Designing a minibinder against HutD

The target was HutD from Alphaproteobacteria, possibly a single domain of the protein. The binder was a helical miniprotein of 68 residues.

Target sequence: MRLVRRGEGRATRWKNGGGVTHELAVWPDGADLSGFDARLSMAEVAADGPFSAFPGIDRTLAVLQGGPMRLFFGGAEVAVTADGPPLSFPGEAPVHAGLDAGPVLDLNIMTRRGAFSHRMVELSPGDGLPDGTVALVARGAVSAAGFDLAPGDALLAEGAGTMQGRVDRGRPLAVVLDCPENRQDARS

Starting binder sequence: MRELAEEILRFVKDLDQEEFEAFLFAFMKFLFRFGFRNPDASEEYQELLEIYLLVNEYYDEEFGGADI

Backbone model:
């Protein structure tokens, strides 16, 4: 596994200047936004606005720092907070973000239906990493698998592998990829 | 629905970013209300959603981030 400090992923600045996206991992390696089967990213979101849509994709969003981020789905509003649960929704759903309390750092896992599914799970001290864990992401200070993580730091699985370890301190988010239909396919 | 999509796209071309975002927000609310009030009209809902997705894609090309 390898340590990625906050801000070290491949960065893409948004055209409107309202944010930056850091791609942490993509499956298969080198896939673009039209060809990925799974994608893990962090976004620094500084402006309200509509979400990009990703038809055929399931996504889960967590707030790592700042917030709340208010997500409008047209008749309902959901607040996602730095100490609350991640929110899962279809990539083709119309969604609008509101940032009442200033900028937000969020974490996104996206998976193509039929290729992968995913889970984003908060762990506690003493927990082992679930089978299929591909990333461990800090919201607060974390000690795990022999590493010390600050908020926004991540441990990533290398290549097509998964991660093993235990949480010693803090409550990180584990990102788990599952391959439906008995196919075990990490990053290929 | 193609003719409707083309007319909507023609309309939004002249909007600034703030106006376009307001239009998308209103369209999102309309979709929710339509689906709620017409639960048996799933094909019509899906066609309207596809128009929303085309308009959202055009917004992204003009104003949005490439990675979101």
């Amino acid at each position: 596994m390898r340590l990625v400090r906050r801000g070290e992923g491949r960065a893409t600045r948004w055209k409107n200047g309202g944010g930056v996206t850091h791609e942490l991992a993509v499956w298969p390696d080198g896939a673009d936004l039209s060809g990925f089967d799974a994608r893990l990213s962090m976004a620094e979101v500084a402006a309200d606005g509509p979400f990009s849509a990703f038809p055929g994709i399931d996504r889960t969003l967590a707030v790592l720092q700042g917030g709340p981020m208010r997500l409008f789905f047209g008749g309902a509003e959901v607040a996602v907070t730095a100490d609350g649960p991640p929110l899962s929704f279809p990539g083709e759903a119309p969604v609008h973000a509101g940032l009442d309390a200033g900028p937000v750092l969020d974490l996104n896992i996206m998976t193509r239906r039929g290729a992968f599914s995913h889970r984003m799970v908060e762990l506690s001290p003493g927990d082992g990493l679930p089978d299929g864990t591909v990333a461990l992401v800090a919201r607060g200070a974390v000690s795990a698998a022999g590493f010390d993580l600050a908020p926004g730091d991540a441990l990533l699985a290398e290549g097509a592998g998964t991660m093993q370890g235990r949480v010693d301190r803090g409550r990180p988010l584990a990102v788990v990829l599952d391959c439906p239909e008995n196919r075990q396919d990490a990053r290929s | 629905m193609r003719e409707l999509a083309e007319e909507i796209l023609r309309f939004v071309k002249d909007l600034d970013q703030e106006e376009f975002e307001a239009f998308l927000f209103a369209f999102m609310k309309f979709l929710f209300r339509f689906g709620f009030r017409n639960p048996d009209a799933s094909e019509e809902y899906q066609e309207l959603l596809e128009i929303y997705l085309l308009v959202n894609e055009y917004y992204d090309e003009e104003f949005g981030g490439a990675d979101i």

The site on HutD combined strand residues, including Phe72, Val95, His96 and Arg39, with loops around Trp14 to Asn16, Ala47 to Pro55, Gly74 and Pro94. At the start, the binder's second helix lay against target Pro50 and the patch around Phe72. Its third helix ran past Pro94 and Ser52 toward Asn16, and its tail reached Trp14 and Arg39.

Nothing here was measured: all structures and binding effects were computational predictions. Each design was made from the best one so far, the incumbent, and compared with it. Substitutions always refer to the binder.

1. With Phe32Leu, Glu61Arg and Glu62Asp, the modelled complex seemed far more loosely bound than the starting design. Leu32 still touched target Gly74 and Gly75, position 61 kept its backbone hydrogen bond to target Lys15, and position 62 had no steady partner before or after. The contacts therefore did not explain the loss, although a smaller side chain at 32 or a positive charge near Lys15 might have contributed.

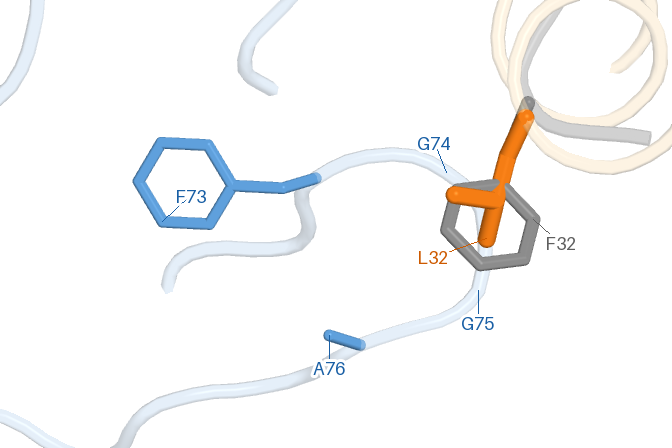
Phe32Leu beside target Phe73, Gly74 and Gly75, with the old side chain gray, the new one orange and target residues blue. Dashes in these pictures mark polar contacts in a single prediction; the text counts only contacts that most of the models share.

2. As a result of Leu49His and Ile68Arg, predicted affinity increased. Leu49 had only rested against target Pro94; histidine kept that contact, added Glu92 and hydrogen-bonded to its backbone. Ile68 had touched only target Trp14. Arg68 also reached Gly49 and Phe51, bonded to the backbones of Ala47 and Asp48, and used its own backbone to bond with Ser52 and Arg59. Both new side chains can donate hydrogen bonds to exposed loop carbonyls, so either could have helped. This design became the incumbent.

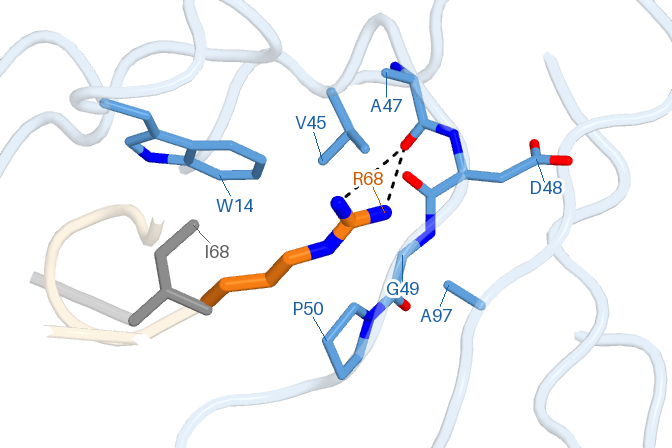
Ile68Arg among target Trp14, Ala47, Asp48 and Gly49.

3. Phe25Gly and Arg68Gln left the binder's predicted hold on the target much looser. No reliable bound structure emerged, so the new contacts were unknown. Glycine removed the ring that had met target Phe72 and His96, and it tends to destabilize helices. Glutamine lacks the reach and charge that arginine had brought to the Ala47 loop. Either change could have been responsible.

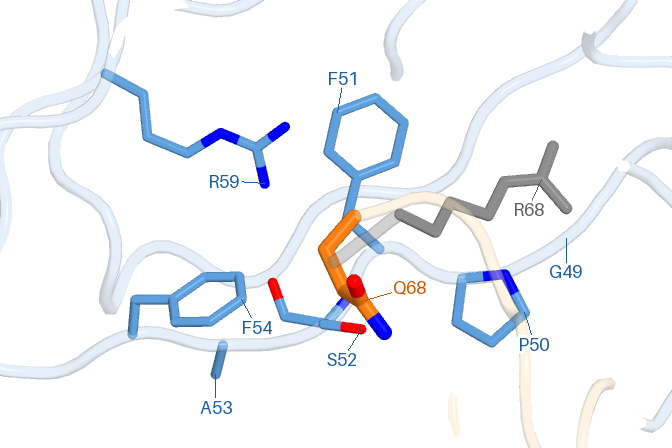
Arg68Gln, overlaid on the earlier pose, near target Gly49, Phe51, Ser52 and Arg59.

4. The computed effect of Phe25Trp, Tyr52Leu and Asp60Glu on binding was strongly detrimental, and the binder could not be placed with confidence. Previously, Phe25 had met target Phe72 and His96, Tyr52 had leaned on target Pro94, and Asp60 had hydrogen-bonded to target Ser52. The substitutions look conservative, but a larger ring, a lost ring or a longer acid could each spoil a close fit.

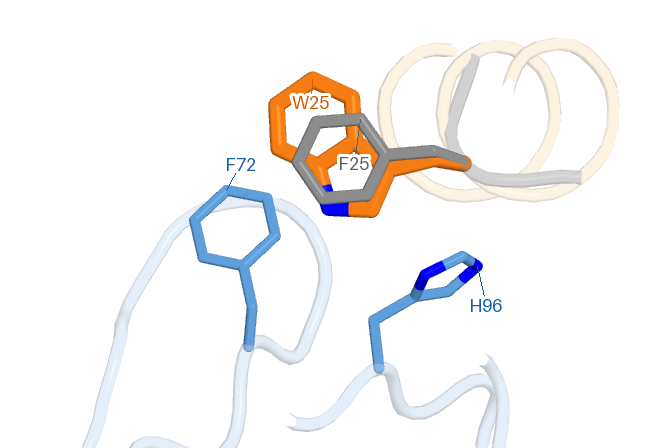
Phe25Trp, superimposed on the earlier pose, beside target Phe72 and His96.

5. With Lys29Ile and Phe32Tyr, the predicted complex seemed far more loosely bound. Lys29 had touched target Gly74, and Phe32 both Gly74 and Gly75; the variant's placement was too uncertain to show what replaced these contacts. Isoleucine exchanged a flexible, charged chain for a branched, nonpolar one, while tyrosine added a hydroxyl. Their effects could not be separated here.

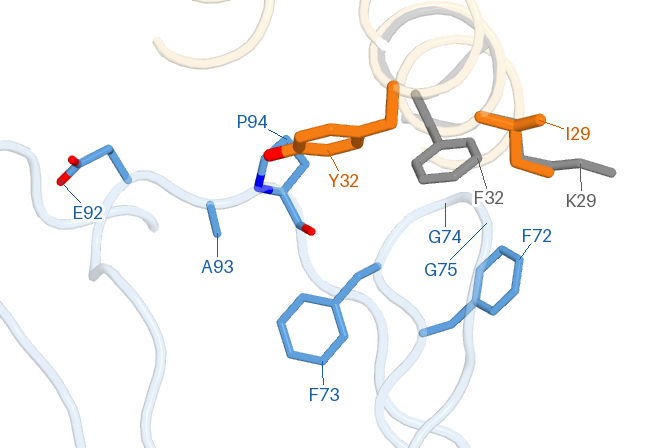
Phe32Tyr and Lys29Ile, overlaid on the earlier pose, near target Phe72 to Gly75 and Pro94.

6. After Leu24Ile and Ala66Ser, predicted affinity fell sharply, with no dependable binding arrangement. Leu24 had rested on target Pro50, while Ala66 had touched target Thr12 and bonded through its backbone to Thr21. Isoleucine branches closer to the helix than leucine does, and serine adds a polar group to the tail, but whether either disturbed the fit remained unclear.

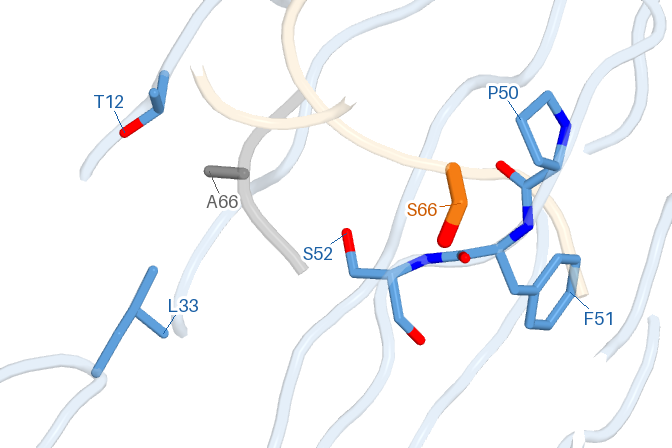
Ala66Ser, placed on the earlier pose, near target Thr12, Leu33 and Ser52.

7. Asn56Lys and Gly64Arg left the modelled hold much weaker, and the binder's position was unresolved. Asn56 had hydrogen-bonded to the backbone of target Phe51, a task for which lysine may be too long. Gly64 had paired backbone to backbone with target Lys15, where arginine would restrict the chain and bring like charges together.

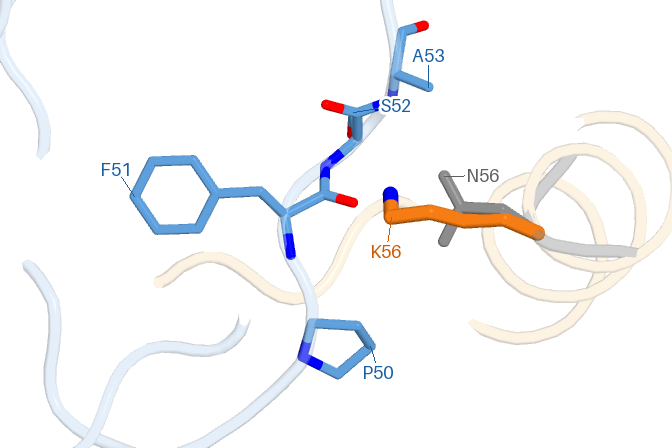
Asn56Lys, set on the earlier pose, beside target Pro50 to Ala53.

8. The predicted effect of Phe32Tyr, Glu57Lys and Phe63Met was favorable. Where Phe32 had touched target Gly74 and Gly75, Tyr32 lay against Phe73, Gly74 and Pro94 and hydrogen-bonded to the Pro94 backbone. Position 57 still had no steady partner. Met63 retained the backbone pairing with target Asn16, a residue that binder Gln17 and Tyr59 now also engaged. Tyrosine's new bond was a plausible contributor, though not isolated, and its acceptance here cast suspicion on Lys29Ile in design 5. All three substitutions entered the incumbent.

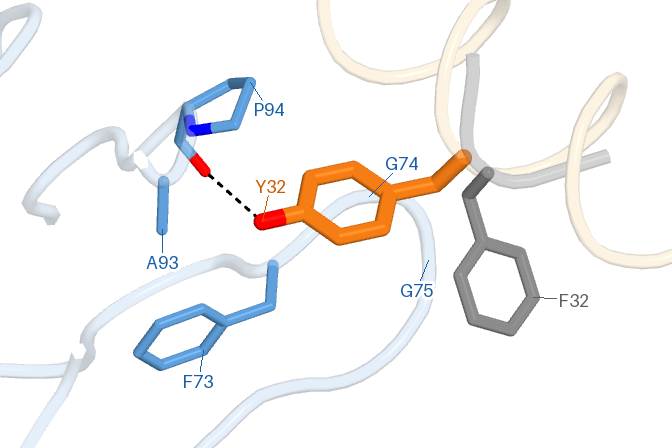
Phe32Tyr beside target Phe73, Gly74, Gly75 and Pro94.

9. With Leu24Ala and Asn56His, the modelled complex seemed much less tightly bound. Ala24 still touched target Pro50, with less surface to offer. His56 also lay against Pro50, but lost asparagine's hydrogen bonds to the backbones of target Phe51 and Ala53. Binder His49 lost contact with Pro94 as well. Together with design 7, this suggested that the loop suited a compact amide at 56.

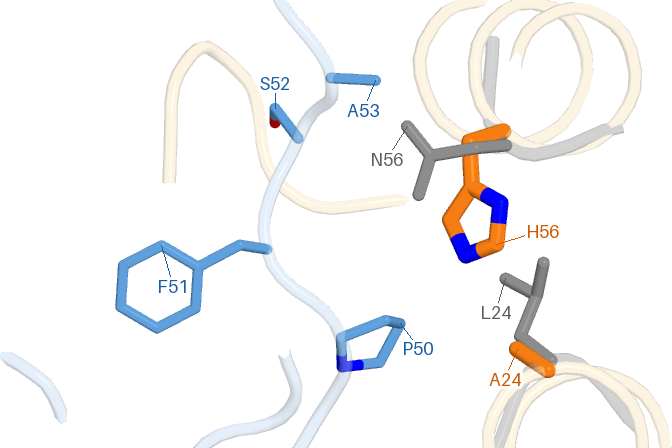
Asn56His and Leu24Ala beside target Pro50, Phe51, Ser52 and Ala53.

10. As a result of Met28Leu and Gly64Pro, computed affinity dropped steeply, and no trustworthy complex was obtained. Met28 had nestled among target Phe72, Gly74, Pro94, Val95 and His96, where leucine's shape might fit differently. Proline is rigid and lacks a backbone NH, so it could have disrupted Gly64's pairing with target Lys15.

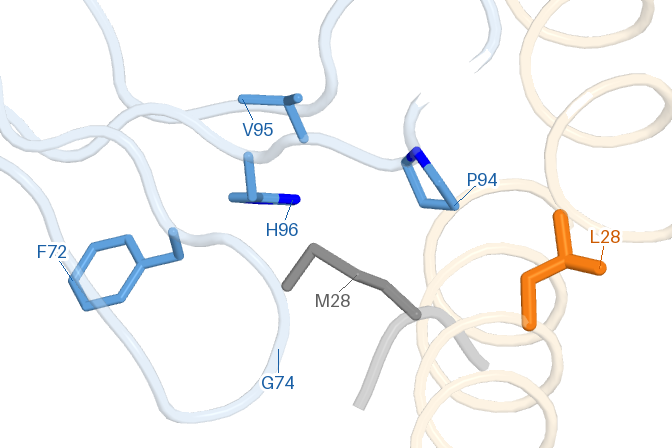
Met28Leu, overlaid on the earlier pose, among target Phe72, Gly74 and Pro94 to His96.

11. Tyr52Leu and Arg68Asn left the predicted grip far looser. Leu52 still touched target Pro94, though without a ring to lay against it. Asn68 kept target Trp14 and Phe51 and found Ala43, Asp106 and Asn108, but gave up the hydrogen bonds to Ala47, Asp48, Ser52 and Arg59. As with glutamine earlier, a shorter, neutral side chain may have been a poor replacement for arginine, although Tyr52Leu had also appeared in a losing design.

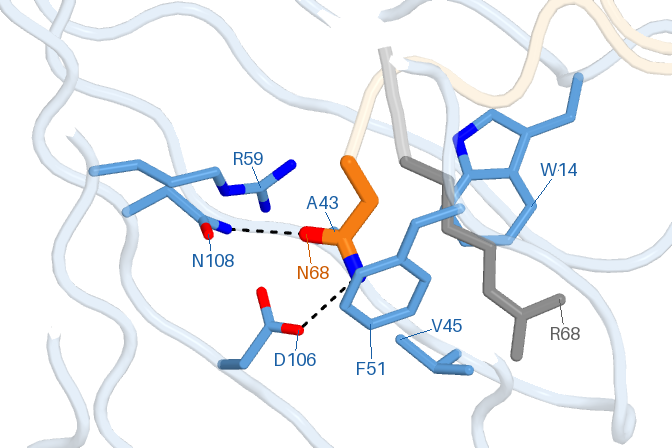
Arg68Asn among target Trp14, Ala43, Phe51, Asp106 and Asn108.

12. The modelled effect of Met28Ile and Ala66Gly was favorable. Ile28 kept methionine's contacts with target Phe72, Pro94, Val95 and His96 but lost Gly74. Binder Lys29 shifted from Gly74 to Phe72, and Tyr32 added Phe72 and Gly75. Position 66 only grazed the target, first at Trp14, Thr21 and Ser52, then at Leu33, Ser52 and Phe54. Isoleucine may have let its neighbors settle closer, or glycine may have freed the tail. Both were carried forward in the new incumbent.

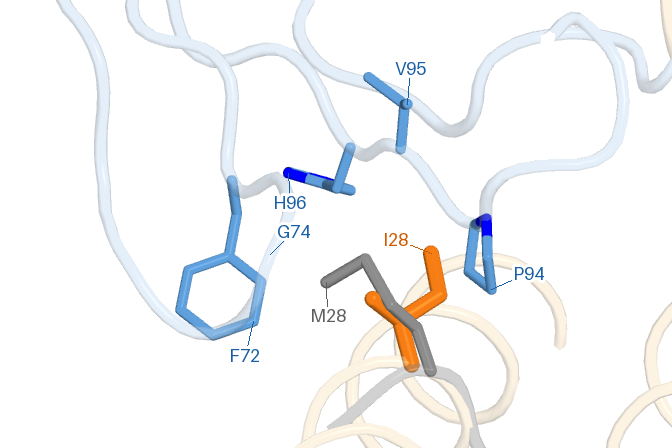
Met28Ile among target Phe72, Gly74, Pro94, Val95 and His96.

13. With Leu53Asn and Met63Ser, the computed complex seemed far more loosely bound, and its geometry was uncertain. Leu53 had lain against target Glu92, and Met63 had paired with the backbone of target Asn16. Serine could in principle keep that pairing, but both replacements are smaller, more polar and less inclined to form helix, which may have unsettled the third helix.

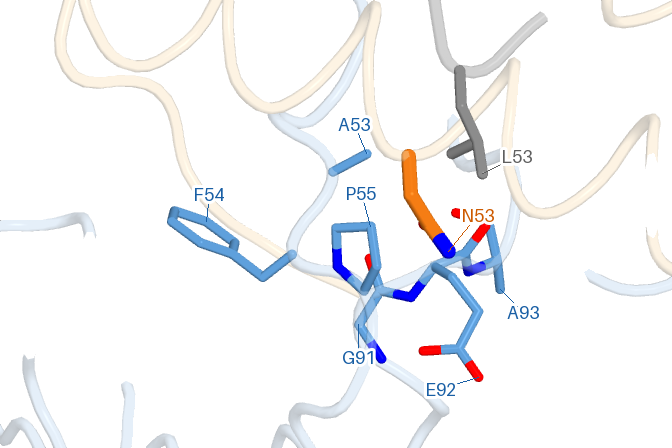
Leu53Asn, superimposed on the earlier pose, near target Pro55 and Glu92.

14. After Phe36Asp and Ser42Pro, predicted affinity held about level. Neither position made steady contact with the target before or after, which probably explained why such drastic chemical changes mattered so little. The incumbent was retained.

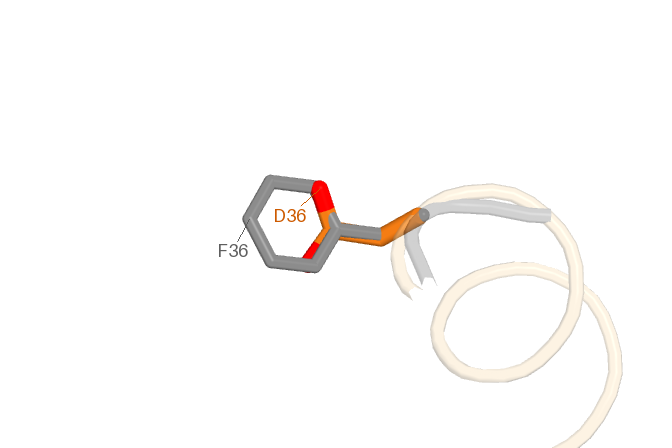
Phe36Asp, with no target residue near enough to draw.

15. Phe25Arg and Asp67Glu left the predicted hold looser. Arg25 kept target His96 but lost Phe72, as did binder Tyr32. Glu67 preserved the salt bridge to target Arg39 and the contacts with Thr21 and Leu33, but lost its backbone hydrogen bond to Ser52. Poorer cover of the aromatic patch or a displaced tail could have accounted for the decline.

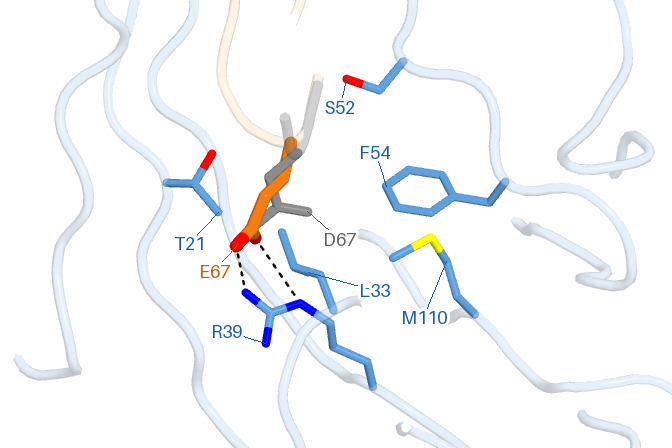
Asp67Glu near target Thr21, Leu33, Arg39 and Ser52.

16. The computed effect of Tyr32Met and Glu61Ala was strongly detrimental. Met32 touched only target Gly74 and Gly75, giving up Phe72, Phe73 and Pro94, including the hydrogen bond. Ala61 kept the backbone bond to target Lys15. The lost ring was the more visible explanation, but, as in design 1, the acid near Lys15 was removed at the same time.

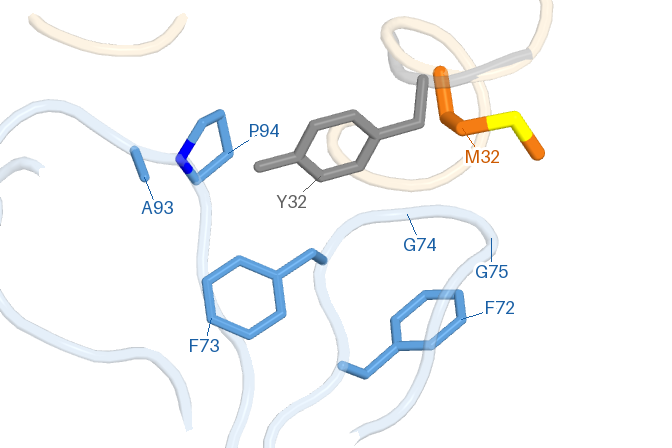
Tyr32Met beside target Phe72 to Gly75 and Pro94.

17. With Leu9Met, Glu18Lys and Gln46Lys, the modelled complex seemed about as tightly bound as the incumbent. None of these positions had a steady target partner in either design. Binder Arg68 lost its bond to the backbone of target Asp48, apparently at little cost. The substitutions were not kept.

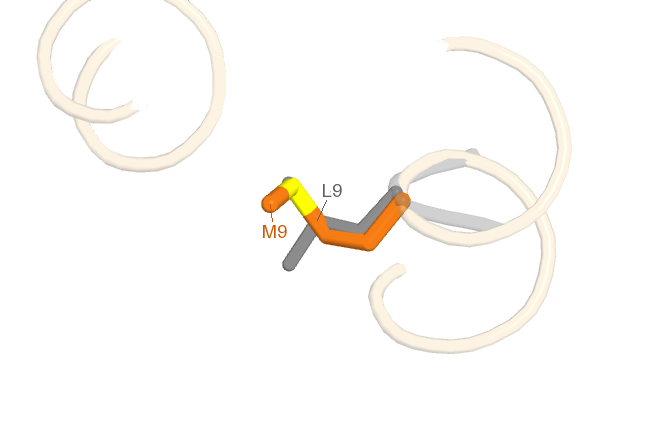
Leu9Met, with no target residue close enough to show.

18. After Leu9Met, Phe20Ser and Ala22Asp, predicted affinity was essentially unchanged. Old and new side chains alike lacked steady target contacts, so even a lost ring and an added charge seemed to matter little. The incumbent stayed.

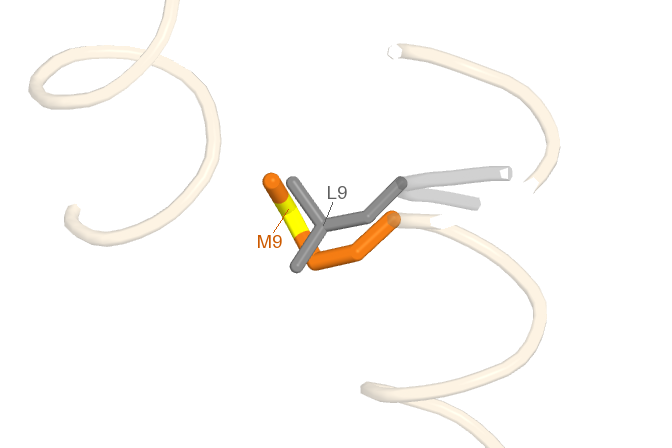
Leu9Met, shown without target residues because none lay nearby.

The best design overall was design 12, which carried Met28Ile, Phe32Tyr, Leu49His, Glu57Lys, Phe63Met, Ala66Gly and Ile68Arg. It was predicted to bind far better than the start, through a confidently modelled interface.

Final binder sequence: MRELAEEILRFVKDLDQEEFEAFLFAFIKFLYRFGFRNPDASEEYQELHEIYLLVNKYYDEEMGGGDR

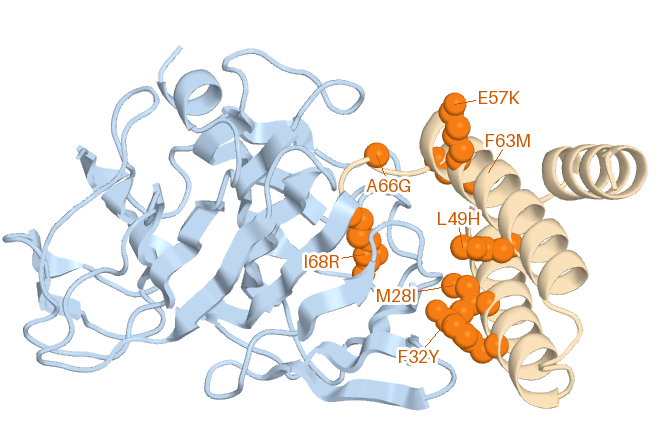
The final complex, with the target pale blue, the binder pale orange and side chains that differ from the start as orange spheres.

Because substitutions always came in groups, preferences at single positions remained inferences. Over the target's Phe72, Pro94 and His96 patch, the predictions favored close nonpolar packing from binder Phe25 and Ile28, with Tyr32 supplying both a ring and a hydrogen bond. Leu24 against target Pro50, Tyr52 against Pro94, and Leu53 and Lys29 nearby were best left alone.

Along the target's loops, the predictions favored polar side chains of the right reach: binder His49 for the Glu92 backbone, Asn56 for the Phe51 and Ala53 backbones, Asp60 for Ser52, and Arg68 for the Ala47 loop beside Trp14. They also favored Asp67 opposite target Arg39, glycine at 64 and 66, and a binder backbone free to pair with target Lys15 and Asn16.

The changes to avoid, by these predictions, were removing the ring at 25, 32 or 52, enlarging 56 or 64, shortening Arg68, and possibly removing the acid at 61. Changes confined to positions away from the interface offered no predicted gain.